User: The target is the DUF1311 domain-containing protein from Pontixanthobacter luteolus.

Target sequence: MLISSILLSLSTPEHPDTLNCAEIVDDDLATMCARDRLTESSAALKSEYVKMLELMNRIDEDGQPVGFVSDITATEEFGRAHGNWLNYRDFHCYFEGRLSKGALRIPSTILLCRARMNWEKTDQFRDYQIMARDHK

Starting minibinder: MSDLKISKEDFREIILALSLVAFNSEDPADGGMRLNGALVFVAELVENKEKRKKVFDVGNKMVVELLKKGDKISDEEIEEVVDKYFEKILEILD

Predicted complex (target, then binder):
């Protein structure tokens, strides 16, 4: 039981472990590591974002559900929501960077924060896509 | 009758400029996603609400294609995609 709890704790999400970069002592190397994690997470987020837009377009083409009337398309609602989230992510990660243990650590902290949030949003998009299939 | 608050040529140039800025940014994935959000406001230059929705939907499909072409898309490729979708926008405005 204790070993199983430790293994579950060590079994981080299937996404790259951003904590590994945070453990790098050399600040420049930590930043390089963090940029790679951000690049990986941005690619994943972009991939799922495209799928979300295609899903919203299909919803709009199917017309409004019975009893629901909106002047705004699902595609527009999603686009506005994600745009706001991108701004939230950026400001959040900037203030999280201020919690770093020194000025030279700030860049990697910000980049890892963005990578982490990108993966969380990516997972959320994947869940929405599953939800949409299950309601057919 | 024109439903557009500006000339069609200026409308194309705005969409092209925004697309070039987005996909020449430091993070083109973020840039493309932000472009889609900005197109909401660009579409408001179309006064007719029905046409505005259709123009935004075409702009959305343009952004999807640009994002799928990847982070190393050239300025020439961006313009080609913009022009392809702008012809669809012109059809809606006519």
């Amino acid at each position: 039981m204790l070993i199983s709890s430790i293994l579950l704790s060590l079994s981080t999400p299937e996404h790259p472990d951003t904590l590994n970069c945070a453990e790098i002592v050399d600040d420049d190397l930590a930043t390089m590591c963090a940029r790679d994690r951000l690049t990986e997470s941005s690619a994943a987020l972009k991939s799922e974002y495209v799928k979300m837009l295609e899903l919203m377009n299909r919803i709009d083409e199917d017309g409004q559900p019975v009893g629901f009337v909106s002047d705004i398309t699902a595609t527009e609602e999603f686009g506005r929501a994600h745009g706001n989230w991108l701004n939230y992510r950026d400001f959040h990660c900037y203030f999280e960077g201020r919690l770093s243990k020194g000025a030279l650590r700030i860049p990697s902290t910000i980049l890892l924060c963005r990578a982490r949030m990108n993966w969380e949003k990516t997972d959320q998009f994947r869940d929405y896509q599953i939800m949409a299939r299950d309601h057919k | 009758m024109s439903d557009l608050k500006i000339s069609k040529e200026d409308f194309r140039e705005i969409i092209l400029a925004l697309s070039l800025v987005a996909f020449n940014s430091e993070d083109p994935a973020d840039g493309g996603m932000r472009l889609n959000g900005a197109l909401v406001f660009v579409a408001e230059l179309v006064e007719n609400k029905e046409k505005r929705k259709k123009v935004f939907d075409v702009g959305n499909k343009m952004v999807v294609e640009l994002l799928k072409k990847g982070d190393k898309i050239s300025d020439e490729e961006i313009e080609e995609v913009v022009d392809k979708y702008f012809e669809k926008i012109l059809e809606i405005l006519d």

Advisor: Every structure and binding outcome here is a computational prediction, not a measurement.

User: What does L67H do to the binder?

Advisor: L67H is predicted to bind worse. The leucine, in helix 3, rests against target K46, Y49 and V50, with a backbone hydrogen bond to K46. The variant cannot be placed reliably, perhaps because polar histidine suits this greasy patch poorly.

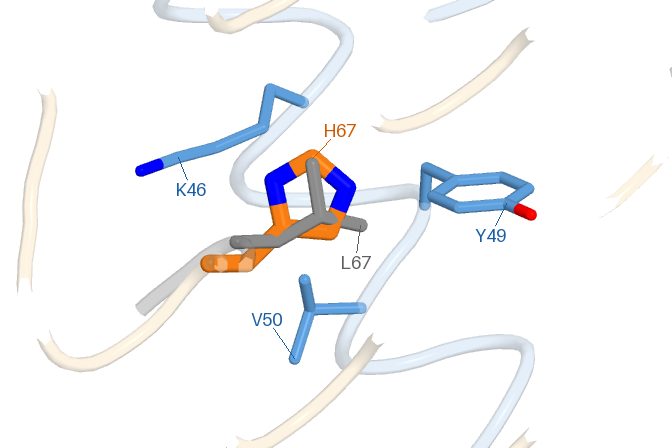
L67H beside target K46, Y49 and V50, with the old side chain gray, the new one orange and target residues blue. Throughout, dashed lines are the polar contacts of just the one model drawn; some don't hold up in repeat predictions, and the text doesn't count them.

User: What about D3N?

Advisor: Predicted binding is about the same. Neither residue holds a target contact from this loop, though binder D27 loses its salt bridge to target R114. The starting sequence remains the working design.

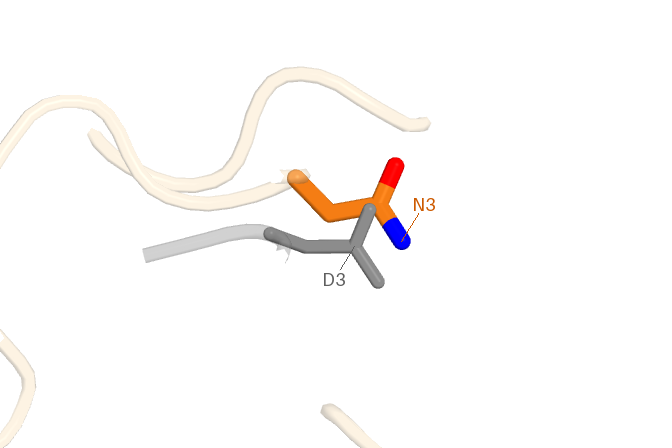
D3N, with no target residue near enough to draw.

User: And M33L?

Advisor: M33L is far less likely to bind, by the model. The methionine in helix 2 nestles among target L45, Y49, H82 and L86, whereas leucine yields no dependable arrangement. Both are hydrophobic, so methionine's reach and flexibility probably matter.

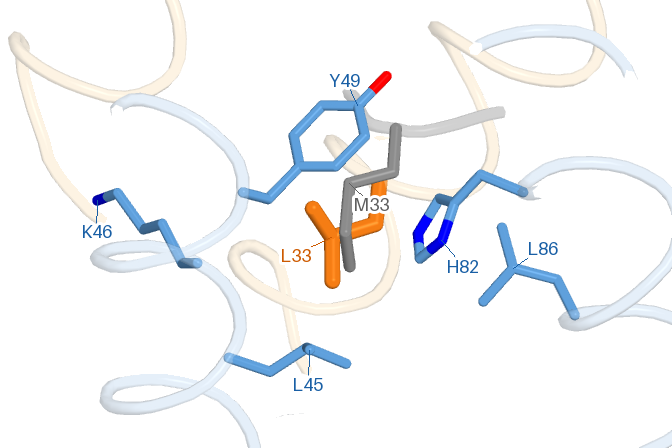
M33L among target L45, K46, Y49, H82 and L86.

User: How does V40I fare?

Advisor: It is predicted to bind better and becomes the working design. Isoleucine keeps valine's contacts from helix 2 to target E76 and R80 and adds G79. Its extra carbon may fill space over that glycine.

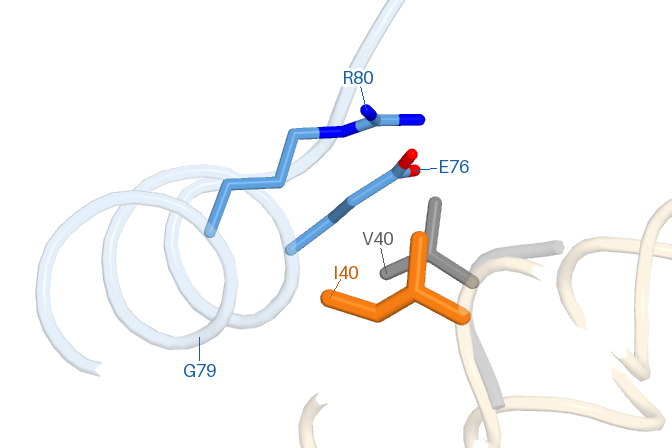
V40I with target E76, G79 and R80.

User: What happens with D30R/F56Y?

Advisor: The pair is predicted to bind far worse. Binder D30 forms salt bridges with target R89 and R114, and binder F56 lies against target T75 and E76. The variant has no trustworthy placement. Repulsion between arginines is plausible, but this pair cannot separate the two changes.

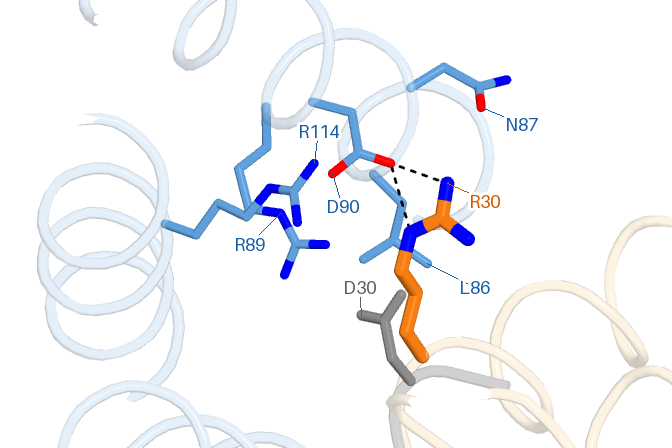
D30R near target R89, D90 and R114.

User: And K68W/G70W?

Advisor: This variant is less likely to bind, by the model. Binder K68 gives up a salt bridge to target E54 for a tryptophan that only grazes K46 and V50. In the binder's loop, W70 skims target K46 just as glycine does. Binder V64 also loses target L53, so the added bulk seems to buy little.

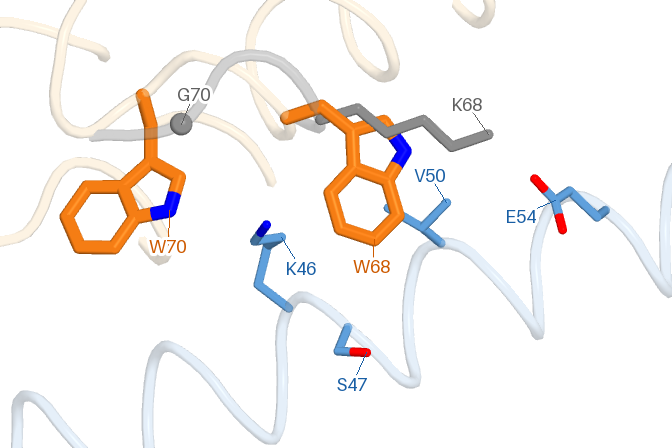
K68W/G70W near target K46, V50 and E54.

User: What does N36G do?

Advisor: N36G is predicted to bind better and is carried forward. The asparagine in helix 2 hydrogen-bonds to target Y49, which glycine hardly reaches. Binder M33 gains contact with target K46, while binder N60 loses a hydrogen bond to target N57. These contacts do not clearly explain the gain.

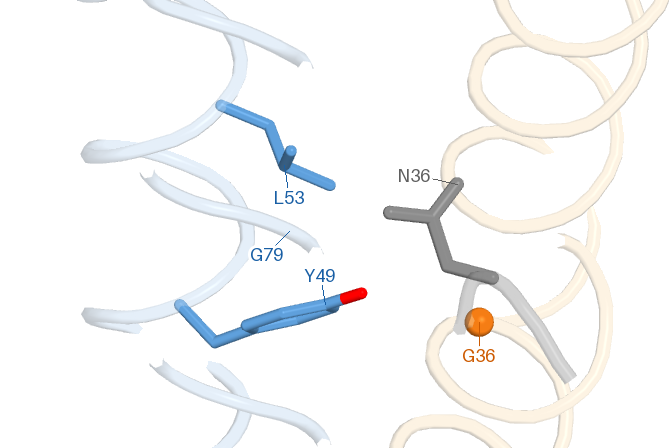
N36G with target Y49, L53 and G79.

User: How about D27S?

Advisor: By the model, binding is less likely. The loop aspartate hydrogen-bonds to target S42, while serine makes no lasting contact. Among other shifts, binder A29 loses target S42 and binder E44 loses its salt bridge to target R80, although binder D71 gains one to target K46. Aspartate may help anchor this loop.

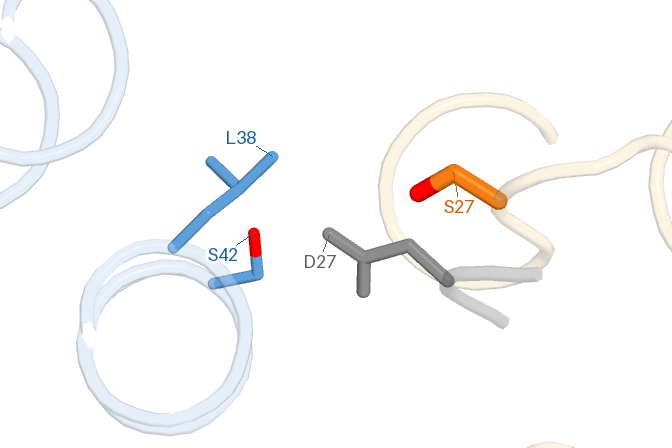
D27S near target L38 and S42.

User: And G37Y?

Advisor: G37Y is predicted to bind better and joins the working design. Glycine only brushes target G83, whereas tyrosine lies against R80 and G83 and hydrogen-bonds to N84. Binder R34 also gains a hydrogen bond to the backbone of target L86. Lacking a side chain, target G83 probably leaves room for a ring.

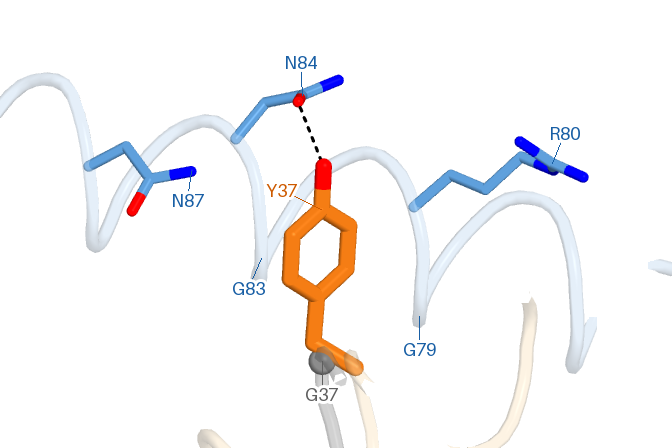
G37Y with target R80, G83 and N84.

User: What comes of D30E/F56Y?

Advisor: It is about as likely to bind, by the model, and is not kept. Binder E30 retains the salt bridges to target R89 and R114 but sits near the like-charged D90. Binder Y56 covers target T75 and E76 as phenylalanine does. This points to arginine as the trouble in D30R/F56Y, although the working design has since changed.

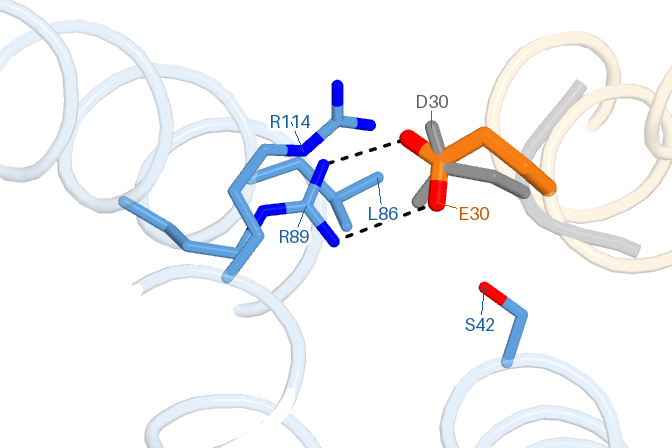
D30E near target R89 and R114.

User: What about N60L/L67R?

Advisor: That variant is predicted to bind far worse. Binder N60 only skirts target L53 and T75, while binder L67 sits against target K46, Y49 and V50. No reliable complex emerges after the changes. As with L67H, losing the leucine may be costly, here with a positive charge beside target K46, but N60L could contribute.

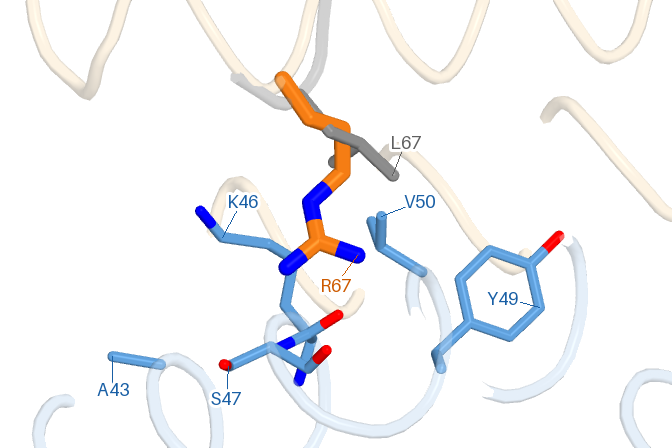
L67R, laid onto the earlier design's pose, near target K46, Y49 and V50.

User: And I40E?

Advisor: I40E is less likely to bind, by the model. Isoleucine contacts target G79 and R80. Glutamate loses G79 but forms a salt bridge with R80 and a hydrogen bond to its backbone. Binder E44 loses its own bridge to that arginine, so the change may merely relocate a charge pair while sacrificing hydrophobic packing.

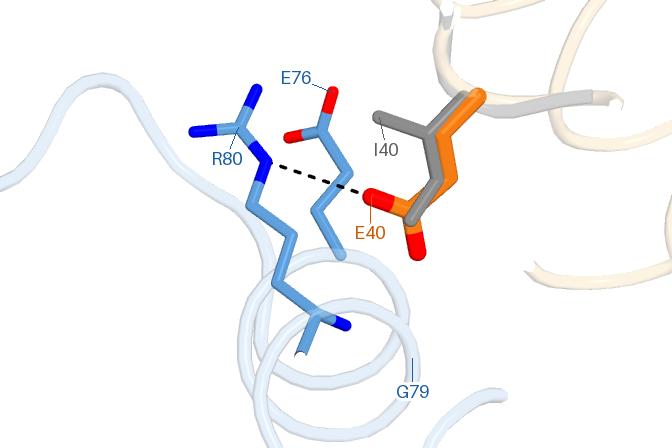
I40E with target E76, G79 and R80.

User: How does A29E/M33F do?

Advisor: It is predicted to bind far worse. Binder residue 29 still touches target S42 and K46, and F33 keeps methionine's partners while adding target L86. Binder D30 now lies near the like-charged target D90, and binder R34 loses its bond to the target L86 backbone. The contacts hardly explain so large a drop, and neither change is isolated.

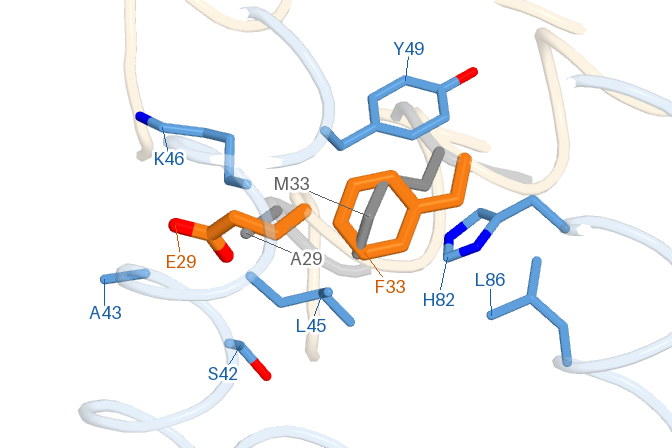
A29E/M33F with target S42, L45, K46, Y49, H82 and L86.

User: What about Y37W/K68F?

Advisor: Predicted binding stays level, and the working design stands. Binder W37 contacts target G83 and N87, giving up tyrosine's R80 contact and N84 hydrogen bond. Binder F68 trades the salt bridge with target E54 for contact with V50. New packing may offset the lost polar interactions.

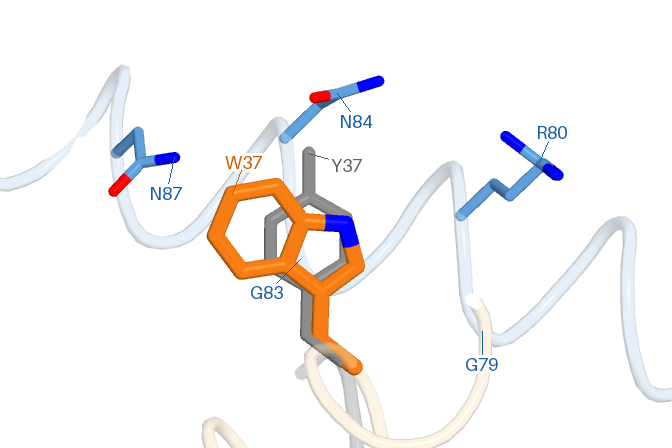
Y37W near target G83, N84 and N87.

User: And F56Y/D57N?

Advisor: This pair is more likely to bind, by the model, and both changes are kept. Either ring at binder position 56 rests on target T75 and E76. Binder D57 has no stable contact, and its replacement lightly touches the target's own N57. Removing a charge that lies near target D60 in the starting design may help, but neither change is tested alone.

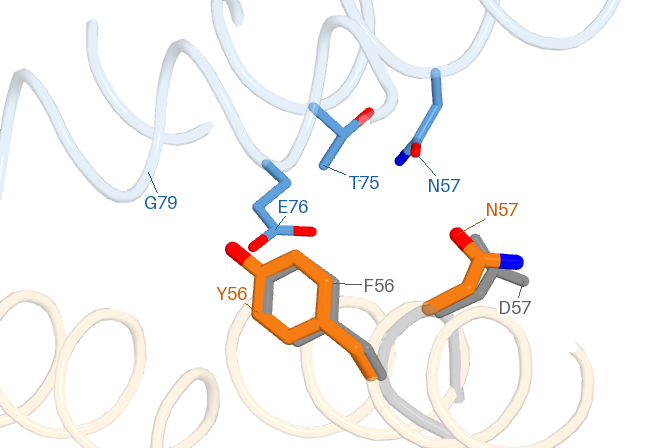
F56Y/D57N with target N57, T75 and E76.

User: What does D94K do?

Advisor: It is predicted to bind about equally well and is left out. Neither residue engages the target from the binder's C-terminus.

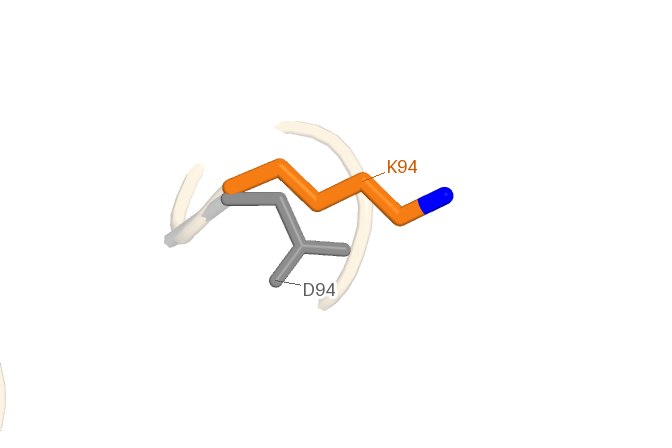
D94K, with no target residue near enough to draw.

User: How about D30E/N60A?

Advisor: The variant is predicted to bind better and becomes the working design. Binder E30 keeps the salt bridge to target R89 but loses R114. Binder A60 grazes target L53 and T75, as asparagine does, and also N57. Amid some losses elsewhere, binder M33, I40 and K53 gain contact with target L86, E76 and D71, respectively. Alanine may favor helix 3 and let the interface resettle, though the credit belongs to the pair.

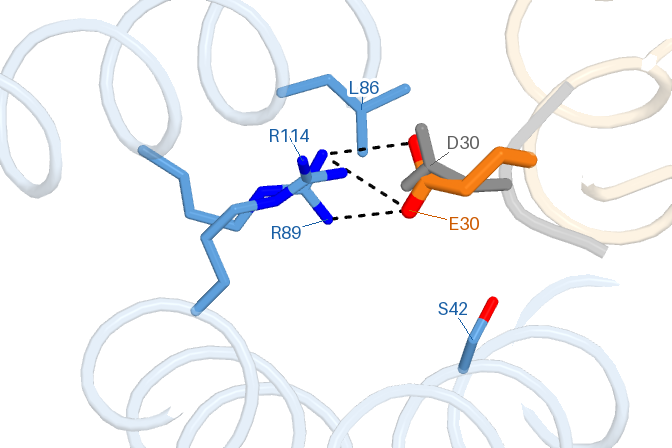
D30E with target S42, L86, R89 and R114.

User: Which design is best overall?

Advisor: The one carrying D30E/N36G/G37Y/V40I/F56Y/D57N/N60A, which is predicted to bind far better than the start, with a confidently modelled interface.

Final sequence: MSDLKISKEDFREIILALSLVAFNSEDPAEGGMRLGYALIFVAELVENKEKRKKVYNVGAKMVVELLKKGDKISDEEIEEVVDKYFEKILEILD

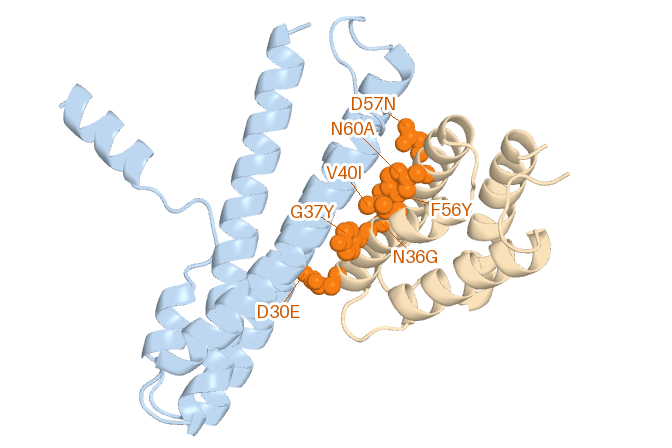
The final complex, with the target pale blue, the binder pale orange and side chains that differ from the start as orange spheres.

User: What does this target want from a binder?

Advisor: The predictions favor hydrophobic packing from binder helices 2 and 3: flexible methionine at 33 among target L45, Y49, H82 and L86, and leucine at 67 against target K46, Y49 and V50. Target glycines G79 and G83 appear to welcome isoleucine at binder position 40 and an aromatic ring at 37, while another ring at 56 covers target T75 and E76. Glycine is favored at binder position 36, and neutral N57 and small A60 each come with a partner change. In the final model, binder N57 hydrogen-bonds to target D60 and T73.

Around that core, the predictions favor matched polar groups: an acid at binder position 30 for target R89, and binder D27, R34, E44 and K68 facing target S42, D90, R80 and E54, respectively. On the binder they disfavor serine at 27, leucine at 33, glutamate at 40 and histidine at 67. From paired changes, they also caution against arginine at 30 or 67, A29E/M33F, and tryptophans at 68 and 70 together.